# Editing a minibinder against a Palleronia DUF218 protein

The target is a DUF218 domain-containing protein from Palleronia, possibly just one domain of it. Its binding site spans helices, strands and loops, mixing aromatic side chains with several arginines. The structures and binding changes here are a computer model's predictions, not observations.

Target sequence: MSSECPRSTTSRAERVLVVLGAAVWAEGAPSPTLRRRCAAAAVLWHEGGFDAVIPSGGVGKHPPAEADVMTDLLIAAGVPESAIRPERHATRTIETAQNVARMVPPYARITAVSDRYHLTRIWVAFQTEGLSVQLASAHRSIPAPRRSVTAKAWAREVVGNVAYLVGWVRSARGRGR

Starting binder: SAEAEFKAYYEALENYLLNIDPATFTAEQLREIIRDFRRKVKKLDKESREDYEEDFGLLLAQVLFDVAEAA

Predicted complex (target, then binder):
């Protein structure tokens, strides 16, 4: 950027779609979670209004970097390669925020795509880096809330299946974001 | 093959769980789904089993979030 005068108040901030990575399986196969997140990101891209897409995720259990697999999925879903700016190094949500902060203008409007259980951590990470972020879920919100549900029964089922929740925590801690 | 059959099963399970109506979906249904998944995933080799178990954990986290939000 050469020397610049102050822009008018009608200038448009860059709008950036950040897609949080998830596991890449053997031979570069996307996990179902990774595939779903990229599909949701592609839908958002096609609704319009974004200038760039940043798939974010480094190398986990299996190469290649999550961002490279996501780039292929996004291209296959019709996102122009020229709009894709892969972030190949982050293995944790805070690293995604740190790296994205270096890739975008200070006032970029960011929409971050992940699953609903991840969104609060994403928001905190981006706020920590001074970034304005809007959150998007990889699948539609459940539309009709109900009154009076037996939350105790649900908590009991969760406790009884701790092994799968431990797997989720391990995946979320350093890689699945 | 066993892996191909499991992949088809898991894709169907994923689509089902992500489109439940949390107002009518019950803890008993979830328990039965978890038991069925555990039985079927054991037929895969260790690496595939661990990969699917990890992804299923994320899928469960999403279902539990949806149910809790609907409460």
């Amino acid at each position: 950027m050469s020397s610049e005068c102050p822009r008018s108040t009608t200038s448009r901030a860059e709008r950036v779609l950040v897609v949080l990575g998830a596991a890449v399986w053997a031979e570069g196969a996307p996990s179902p979670t990774l595939r779903r997140r990229c599909a949701a990101a592609a839908v958002l891209w096609h609704e319009g209004g974004f200038d760039a897409v940043i798939p974010s995720g480094g190398v986990g259990k299996h190469p290649p970097a999550e961002a490279d697999v996501m780039t292929d999925l996004l291209i296959a879903a019709g996102v122009p390669e020229s709009a894709i700016r892969p972030e190949r190094h982050a293995t944790r949500t805070i690293e995604t925020a740190q790296n994205v902060a270096r890739m975008v203008p200070p006032y970029a409007r960011i929409t971050a795509v992940s699953d609903r259980y991840h969104l609060t951590r994403i928001w905190v990470a981006f706020q920590t880096e001074g970034l304005s972020v809007q959150l998007a879920s990889a699948h539609r919100s459940i539309p009709a809330p109900r009154r009076s549900v037996t939350a105790k029964a649900w908590a009991r089922e969760v406790v009884g299946n701790v092994a799968y929740l431990v797997g989720w925590v391990r995946s979320a801690r350093g890689r699945g974001r | 093959s066993a892996e191909a059959e499991f992949k088809a099963y898991y894709e169907a399970l994923e689509n089902y769980l992500l489109n439940i109506d949390p107002a009518t979906f019950t803890a008993e249904q979830l328990r039965e789904i978890i038991r069925d998944f555990r039985r079927k995933v054991k037929k895969l080799d260790k690496e595939s089993r661990e990969d699917y178990e990890e992804d299923f954990g994320l899928l469960l986290a999403q279902v539990l979030f949806d149910v809790a939000e609907a409460a």

The binder has 71 residues in three helices, with the third making most of the contacts.

## Leucine 58 to isoleucine

Binder Leu58 rests against target Thr33, Tyr117 and Trp168. What is the net effect of isoleucine here?

None is predicted. Ile58 keeps Thr33 and Tyr117 but loses Trp168, and binder Gln62 slips off Tyr117. A similar hydrophobic side chain seems sufficient, but the starting design stays.

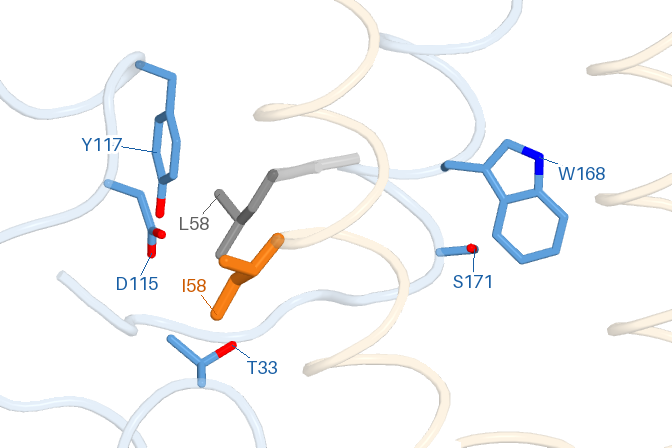
Leucine 58 to isoleucine near target Thr33, Tyr117 and Trp168, with the old side chain gray, the new one orange and target residues blue. Dashes in these pictures mark polar contacts in a single prediction; a bond that most other predictions lack is treated as absent in the text.

## Threonine 26 to isoleucine, aspartate 55 to proline

Binder Thr26 grazes target Trp154. Binder Asp55 sits against target Trp25 and Pro32 and hydrogen-bonds to Thr33's side chain and backbone. How does this mutant compare?

It is predicted to do far worse, with no reliable pose. Proline is the likelier culprit, since it cannot reproduce those hydrogen bonds and tends to disrupt helices.

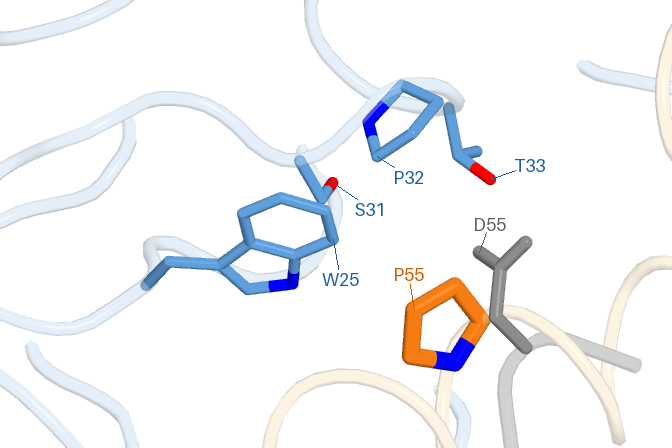
Aspartate 55 to proline near target Trp25, Pro32 and Thr33.

## Alanine 23 to serine, alanine 27 to valine, leucine 58 to asparagine

Binder Ala23 touches target Arg146, Ala27 touches target Glu157, and Leu58 lies against the target's Thr33, Tyr117 and Trp168. Is this mutant an improvement?

No, a predicted regression. Ser23 and Val27 make no lasting contacts, Asn58 trades its packing for a hydrogen bond to Tyr117, and binder Leu18 and Gln62 also lose contacts. A polar residue may suit this aromatic patch poorly, though any of the edits could contribute.

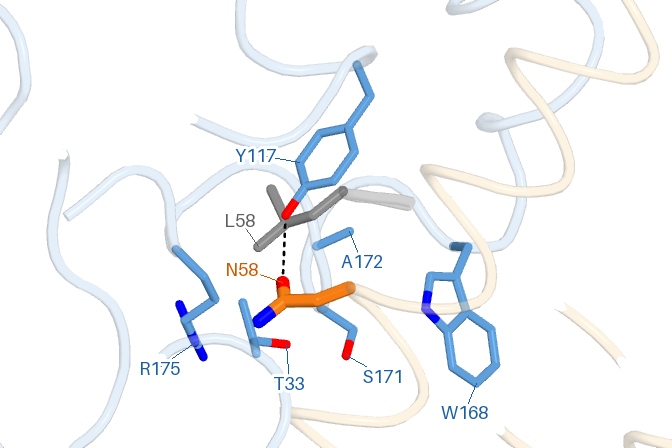
Leucine 58 to asparagine near target Thr33, Tyr117 and Trp168.

## Aspartate 55 to glutamate

Binder Asp55 hydrogen-bonds to target Thr33 beside Trp25 and Pro32. Gain, loss or no change from a longer acid?

A predicted gain. The pose shifts, and Glu55 keeps those interactions while also packing against Thr33. Its extra methylene probably improves the fit without sacrificing the carboxylate. This becomes the best design so far.

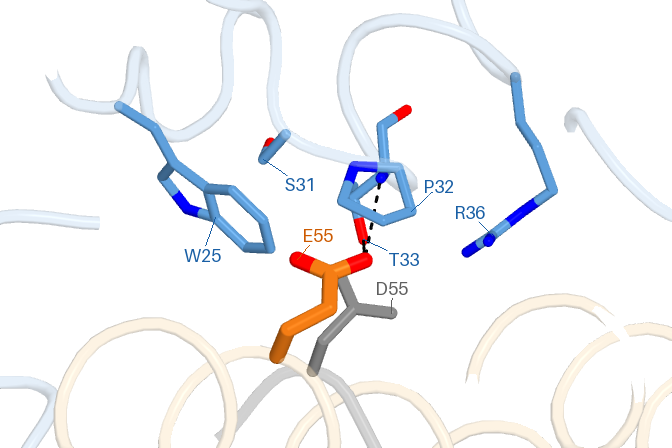
Aspartate 55 to glutamate near target Trp25, Pro32, Thr33 and Arg36.

## Leucine 18 to tyrosine, leucine 30 to valine

Binder Leu18 nestles against target Arg36 and His139, with a backbone hydrogen bond to the latter. Binder Leu30 touches target Val158. Are these edits deleterious?

Yes, the model expects weaker binding. Tyr18 keeps its contacts and hydrogen-bonds to Arg36, and binder Glu55 gains target Ser31, but Val30 loses its hold. The lost packing or the shifted pose may outweigh the new bonds.

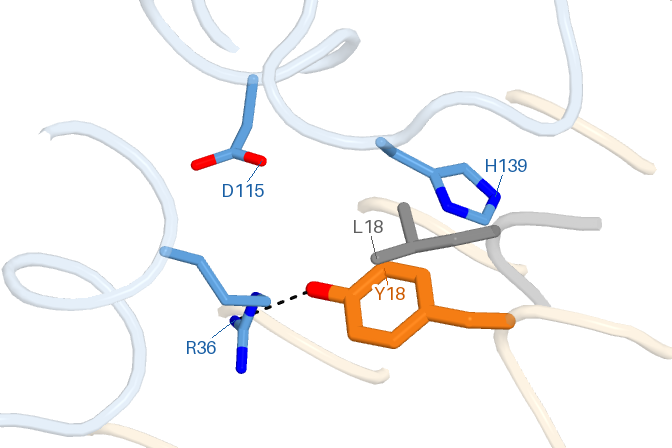
Leucine 18 to tyrosine near target Arg36 and His139.

## Alanine 23 to lysine, glutamate 53 to alanine, glutamate 55 to tyrosine

Binder Ala23 now has no stable partner, Glu53 leans on target Trp168, and Glu55 grips target Thr33. Would this mutant hurt binding?

Yes, predicted binding suffers badly, and no convincing pose emerges. A bulky ring replacing the acid at 55 is a plausible cause, though it is not tested alone.

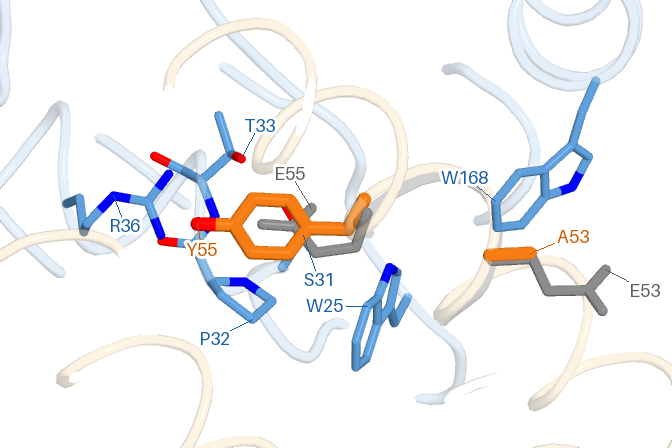
Glutamate 55 to tyrosine and glutamate 53 to alanine, laid onto the earlier pose near target Trp25, Thr33 and Trp168.

## Glutamate 14 to glutamine

Binder Glu14 forms a salt bridge with target Arg36. What is the net effect of removing its charge?

A net loss in predicted binding. Gln14 still hydrogen-bonds to Arg36, but the pose moves, separating binder Glu47 from target His62 and breaking binder Glu69's salt bridge with target Arg116. Since the two side chains are similar in shape, the charge probably matters.

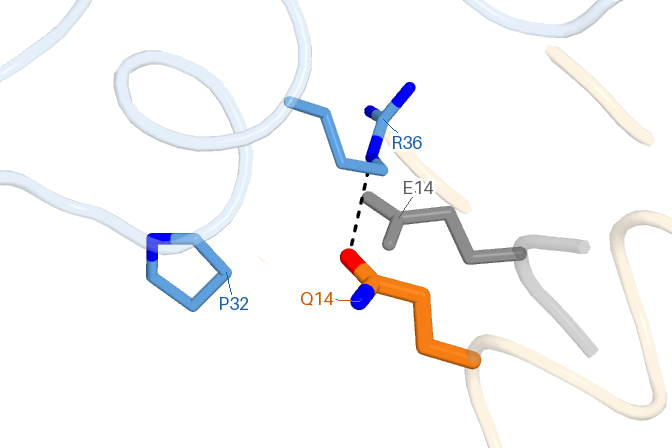
Glutamate 14 to glutamine near target Pro32 and Arg36.

## Aspartate 66 to arginine

Binder Asp66 pairs with target Arg116. How does the opposite charge compare with the best design so far?

It probably underperforms, by the model's estimate. Arg66 finds no stable partner. In the shifted pose, binder Gln62 reaches target Asp115 while binder Glu47 loses packing against target His62. Repulsion from Arg116 may matter more than the missing salt bridge itself.

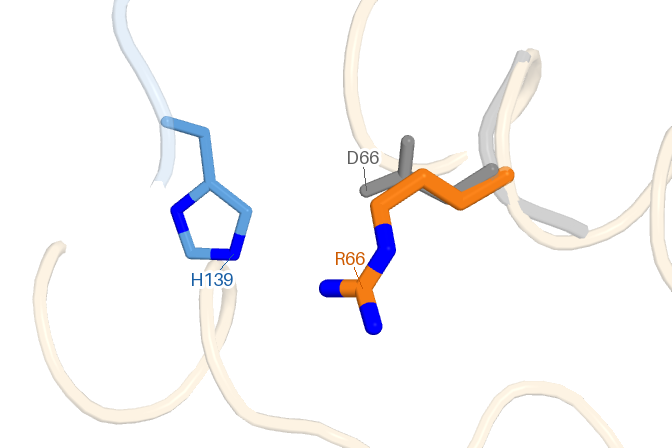
Aspartate 66 to arginine near target His139, with the old binder laid onto the new pose.

## Threonine 24 to phenylalanine, leucine 64 to lysine

Binder Thr24, in a loop, makes no lasting contact, while Leu64 meets target Val158. Does this pair improve binding?

Yes, a predicted improvement, and both edits carry forward. The binder repositions, with Phe24 against target Ala151 and Lys64 lacking a steady partner. These contacts do not explain the gain well, and neither edit can claim it alone.

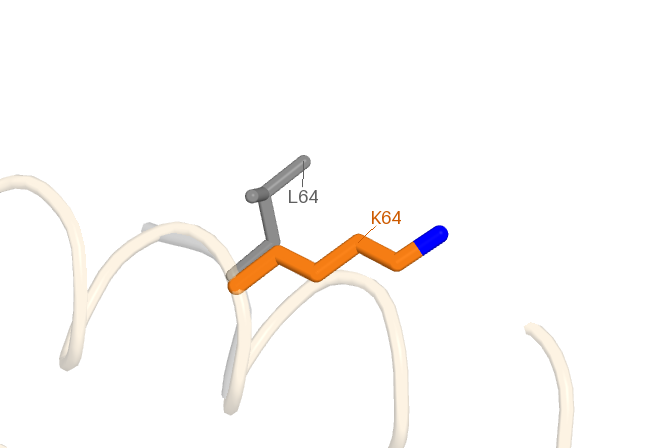
Leucine 64 to lysine, with the old binder laid onto the new pose and no target residue close enough to draw.

## Alanine 4 to serine, asparagine 19 to leucine, phenylalanine 24 to leucine

Of these binder residues, only Phe24 consistently touches the target, at Ala151. Gain, loss or no change?

No change is predicted, so the edits are dropped. Leu19 picks up target Ile142, while Ser4 and Leu24 have no steady contacts. The exchanged contacts may cancel, or both may be minor.

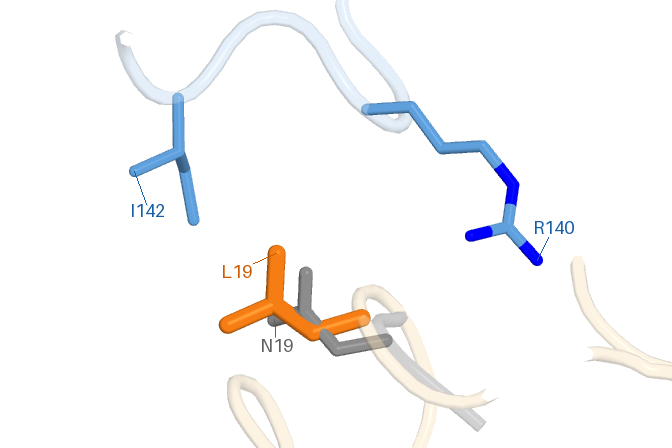
Asparagine 19 to leucine near target Arg140 and Ile142, with the old binder laid onto the new pose.

## Asparagine 19 to histidine, isoleucine 20 to glutamine

Neither binder residue has a stable target partner. Is changing them deleterious?

No, the pair is predicted to be neutral and is not kept. His19 lies against target Ile142 and hydrogen-bonds to its backbone, while Gln20 stays unengaged. Contacts at this edge seem worth little.

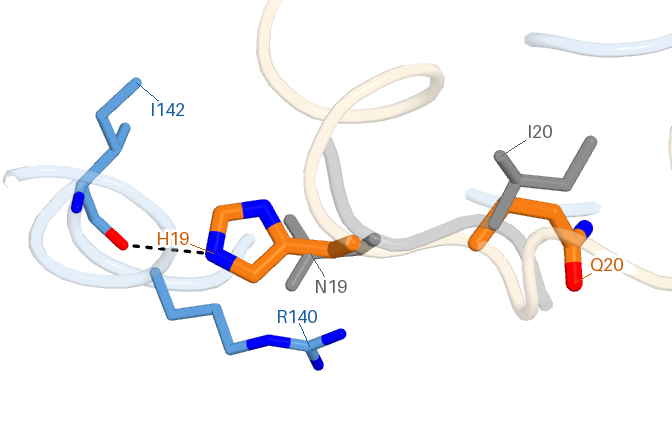
Asparagine 19 to histidine and isoleucine 20 to glutamine near target Arg140 and Ile142, with the old binder laid onto the new pose.

## Alanine 8 to methionine, glutamate 55 to arginine

Binder Ala8 makes no steady contact, whereas Glu55 fits against target Trp25, Pro32 and Thr33. Would these edits hurt binding?

Yes, severely in the prediction, which yields no trustworthy pose. Arginine cannot accept hydrogen bonds as glutamate does, and it brings positive charge near target Arg36. That is the likelier cause, though Met8 may contribute.

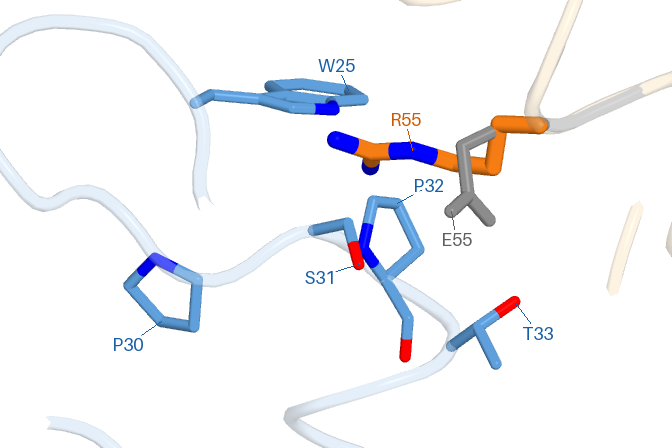
Glutamate 55 to arginine, laid onto the earlier pose near target Trp25, Pro32 and Thr33.

## Threonine 26 to isoleucine

Binder Thr26 now has no lasting target contact. What is the net effect of this edit alone?

None is predicted, and it is set aside. Ile26 finds no partner either. Although the binder has since changed, this supports blaming Pro55 for the earlier collapse.

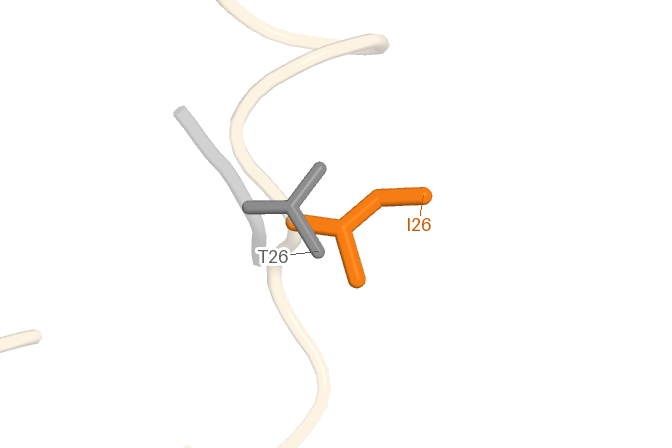
Threonine 26 to isoleucine, with the old binder laid onto the new pose and no target residue close enough to draw.

## Phenylalanine 24 to asparagine, tyrosine 52 to tryptophan

Binder Phe24 touches target Ala151, and Tyr52 packs against target Trp25. How does this mutant compare?

It is expected to match the best design so far, which stays. Asn24 loses Ala151, while Trp52 keeps Trp25 and reaches target Pro32. Either ring seems acceptable at 52.

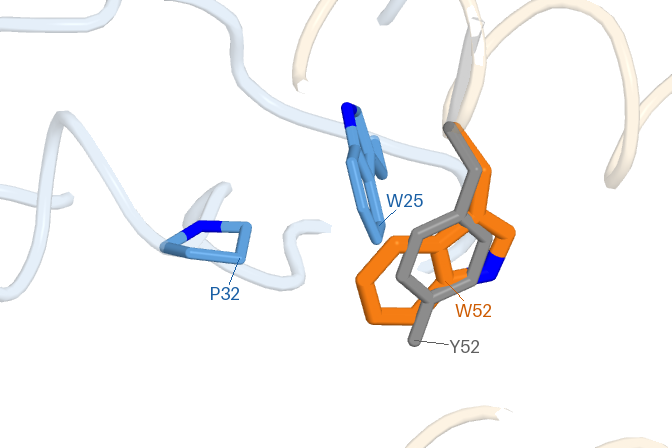
Tyrosine 52 to tryptophan near target Trp25 and Pro32, with the old binder laid onto the new pose.

## Phenylalanine 24 to valine, glutamate 32 to tryptophan, aspartate 66 to valine

Binder Phe24 meets target Ala151, Glu32 brushes target Val159, and Asp66 bonds to target Arg116 and His139. Is this mutant an improvement?

No, predicted binding is neither better nor worse, and nothing is kept. Val24 loses contact, Trp32 settles against target Asn161, and Val66 only skims Arg116. Unless Trp32 compensates, the salt bridge at 66 is dispensable. Phe24 also looks replaceable, since its substitutions keep appearing in neutral mutants.

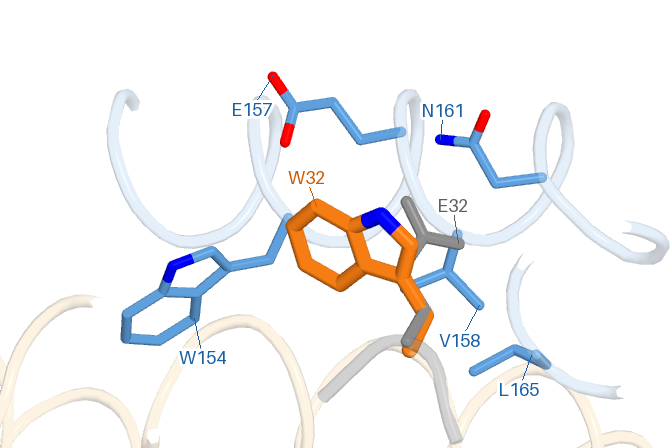
Glutamate 32 to tryptophan near target Trp154, Val158 and Asn161, with the old binder laid onto the new pose.

## Asparagine 19 to histidine

Binder Asn19 has no steady partner. Gain, loss or no change from histidine alone?

No predicted change, so Asn19 stays. His19 only brushes target Ile142, suggesting that the hydrogen bond it made earlier is fragile.

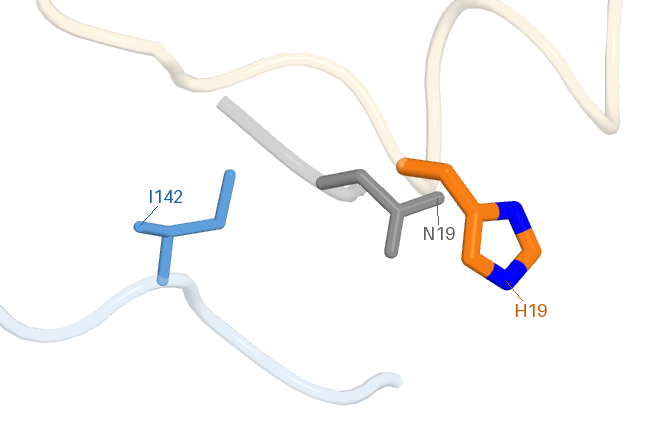
Asparagine 19 to histidine near target Ile142.

## Isoleucine 33 to valine, aspartate 45 to serine, glutamine 62 to aspartate

Binder Ile33 and Asp45 make no lasting contacts. Binder Gln62 packs against target Arg116, Tyr117 and His139 and hydrogen-bonds to Arg116's backbone. Are these edits deleterious?

No, they are predicted to be advantageous, and all carry forward. Asp62 forms a salt bridge with Arg116 and a hydrogen bond with His139, despite nearing the like-charged target Asp115. As the pose shifts, binder Glu55 gains a salt bridge to target Arg36, and binder Glu14 packs against that arginine. Val33 and Ser45 remain unengaged, so Asp62 is the likely driver, though it is not isolated.

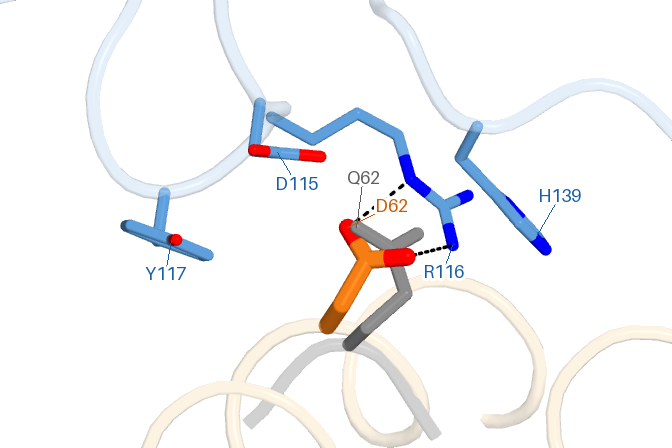
Glutamine 62 to aspartate near target Asp115, Arg116, Tyr117 and His139, with the old binder laid onto the new pose.

## Leucine 58 to aspartate, leucine 60 to tryptophan, alanine 71 to tyrosine

Binder Leu58 rests on target Tyr117 and Leu60 on target Leu165, while Ala71 has no stable partner. Would this mutant hurt binding?

Yes, predicted binding falls sharply, leaving no dependable pose. Aspartate may put charge on a hydrophobic patch, and tryptophan may crowd Leu165, but the effects cannot be separated.

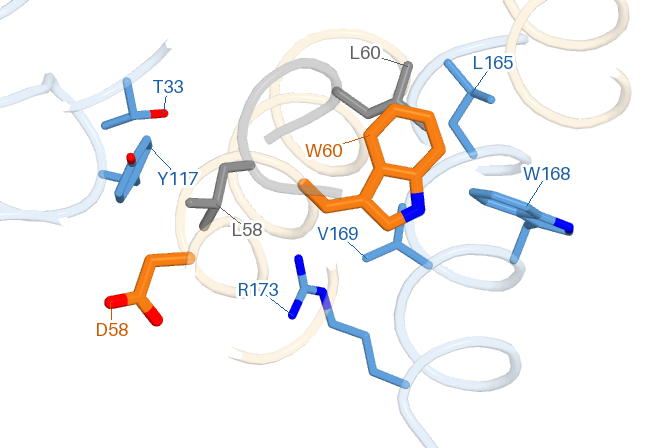
Leucine 58 to aspartate and leucine 60 to tryptophan, laid onto the earlier pose near target Tyr117, Leu165 and Trp168.

## What this target wants

The best design overall carries Phe24, Val33, Ser45, Glu55, Asp62 and Lys64. It is predicted to bind far better than the start, with a confidently modelled interface.

Final binder: SAEAEFKAYYEALENYLLNIDPAFFTAEQLREVIRDFRRKVKKLSKESREDYEEEFGLLLADVKFDVAEAA

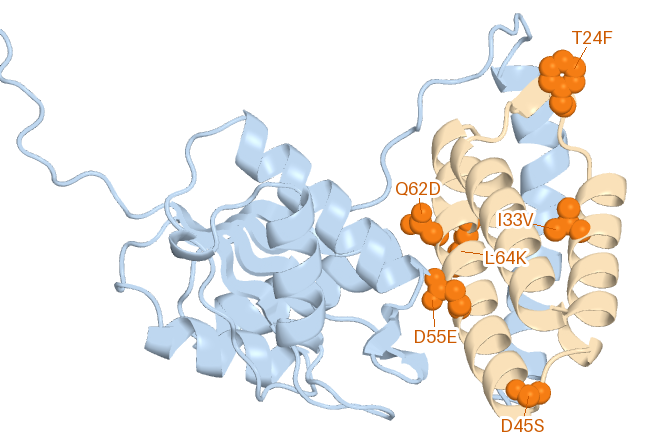
The whole final complex, with the target pale blue, the binder pale orange and side chains that differ from the start as orange spheres.

The predictions favor acids facing the target's arginines. Binder position 55 does best as glutamate, hydrogen-bonding to target Thr33 and reaching Arg36. Glutamate at binder 14 also pairs with Arg36, and aspartate at binder 62 appears to suit target Arg116 and His139.

Around these, the modelled interface uses hydrophobic packing: leucine or isoleucine at binder 58 against target Tyr117, Leu60 against target Leu165, and a ring at binder 52 against target Trp25. Binder Tyr10, Phe25 and Phe65 also pack against the target but are never varied. Binder positions 19, 24 and 26 look tolerant.

The predictions argue against neutralizing binder Glu14 or putting arginine at binder 66. On the evidence of combined edits, they also disfavor proline, tyrosine or arginine at binder 55, and polar or charged side chains at 58.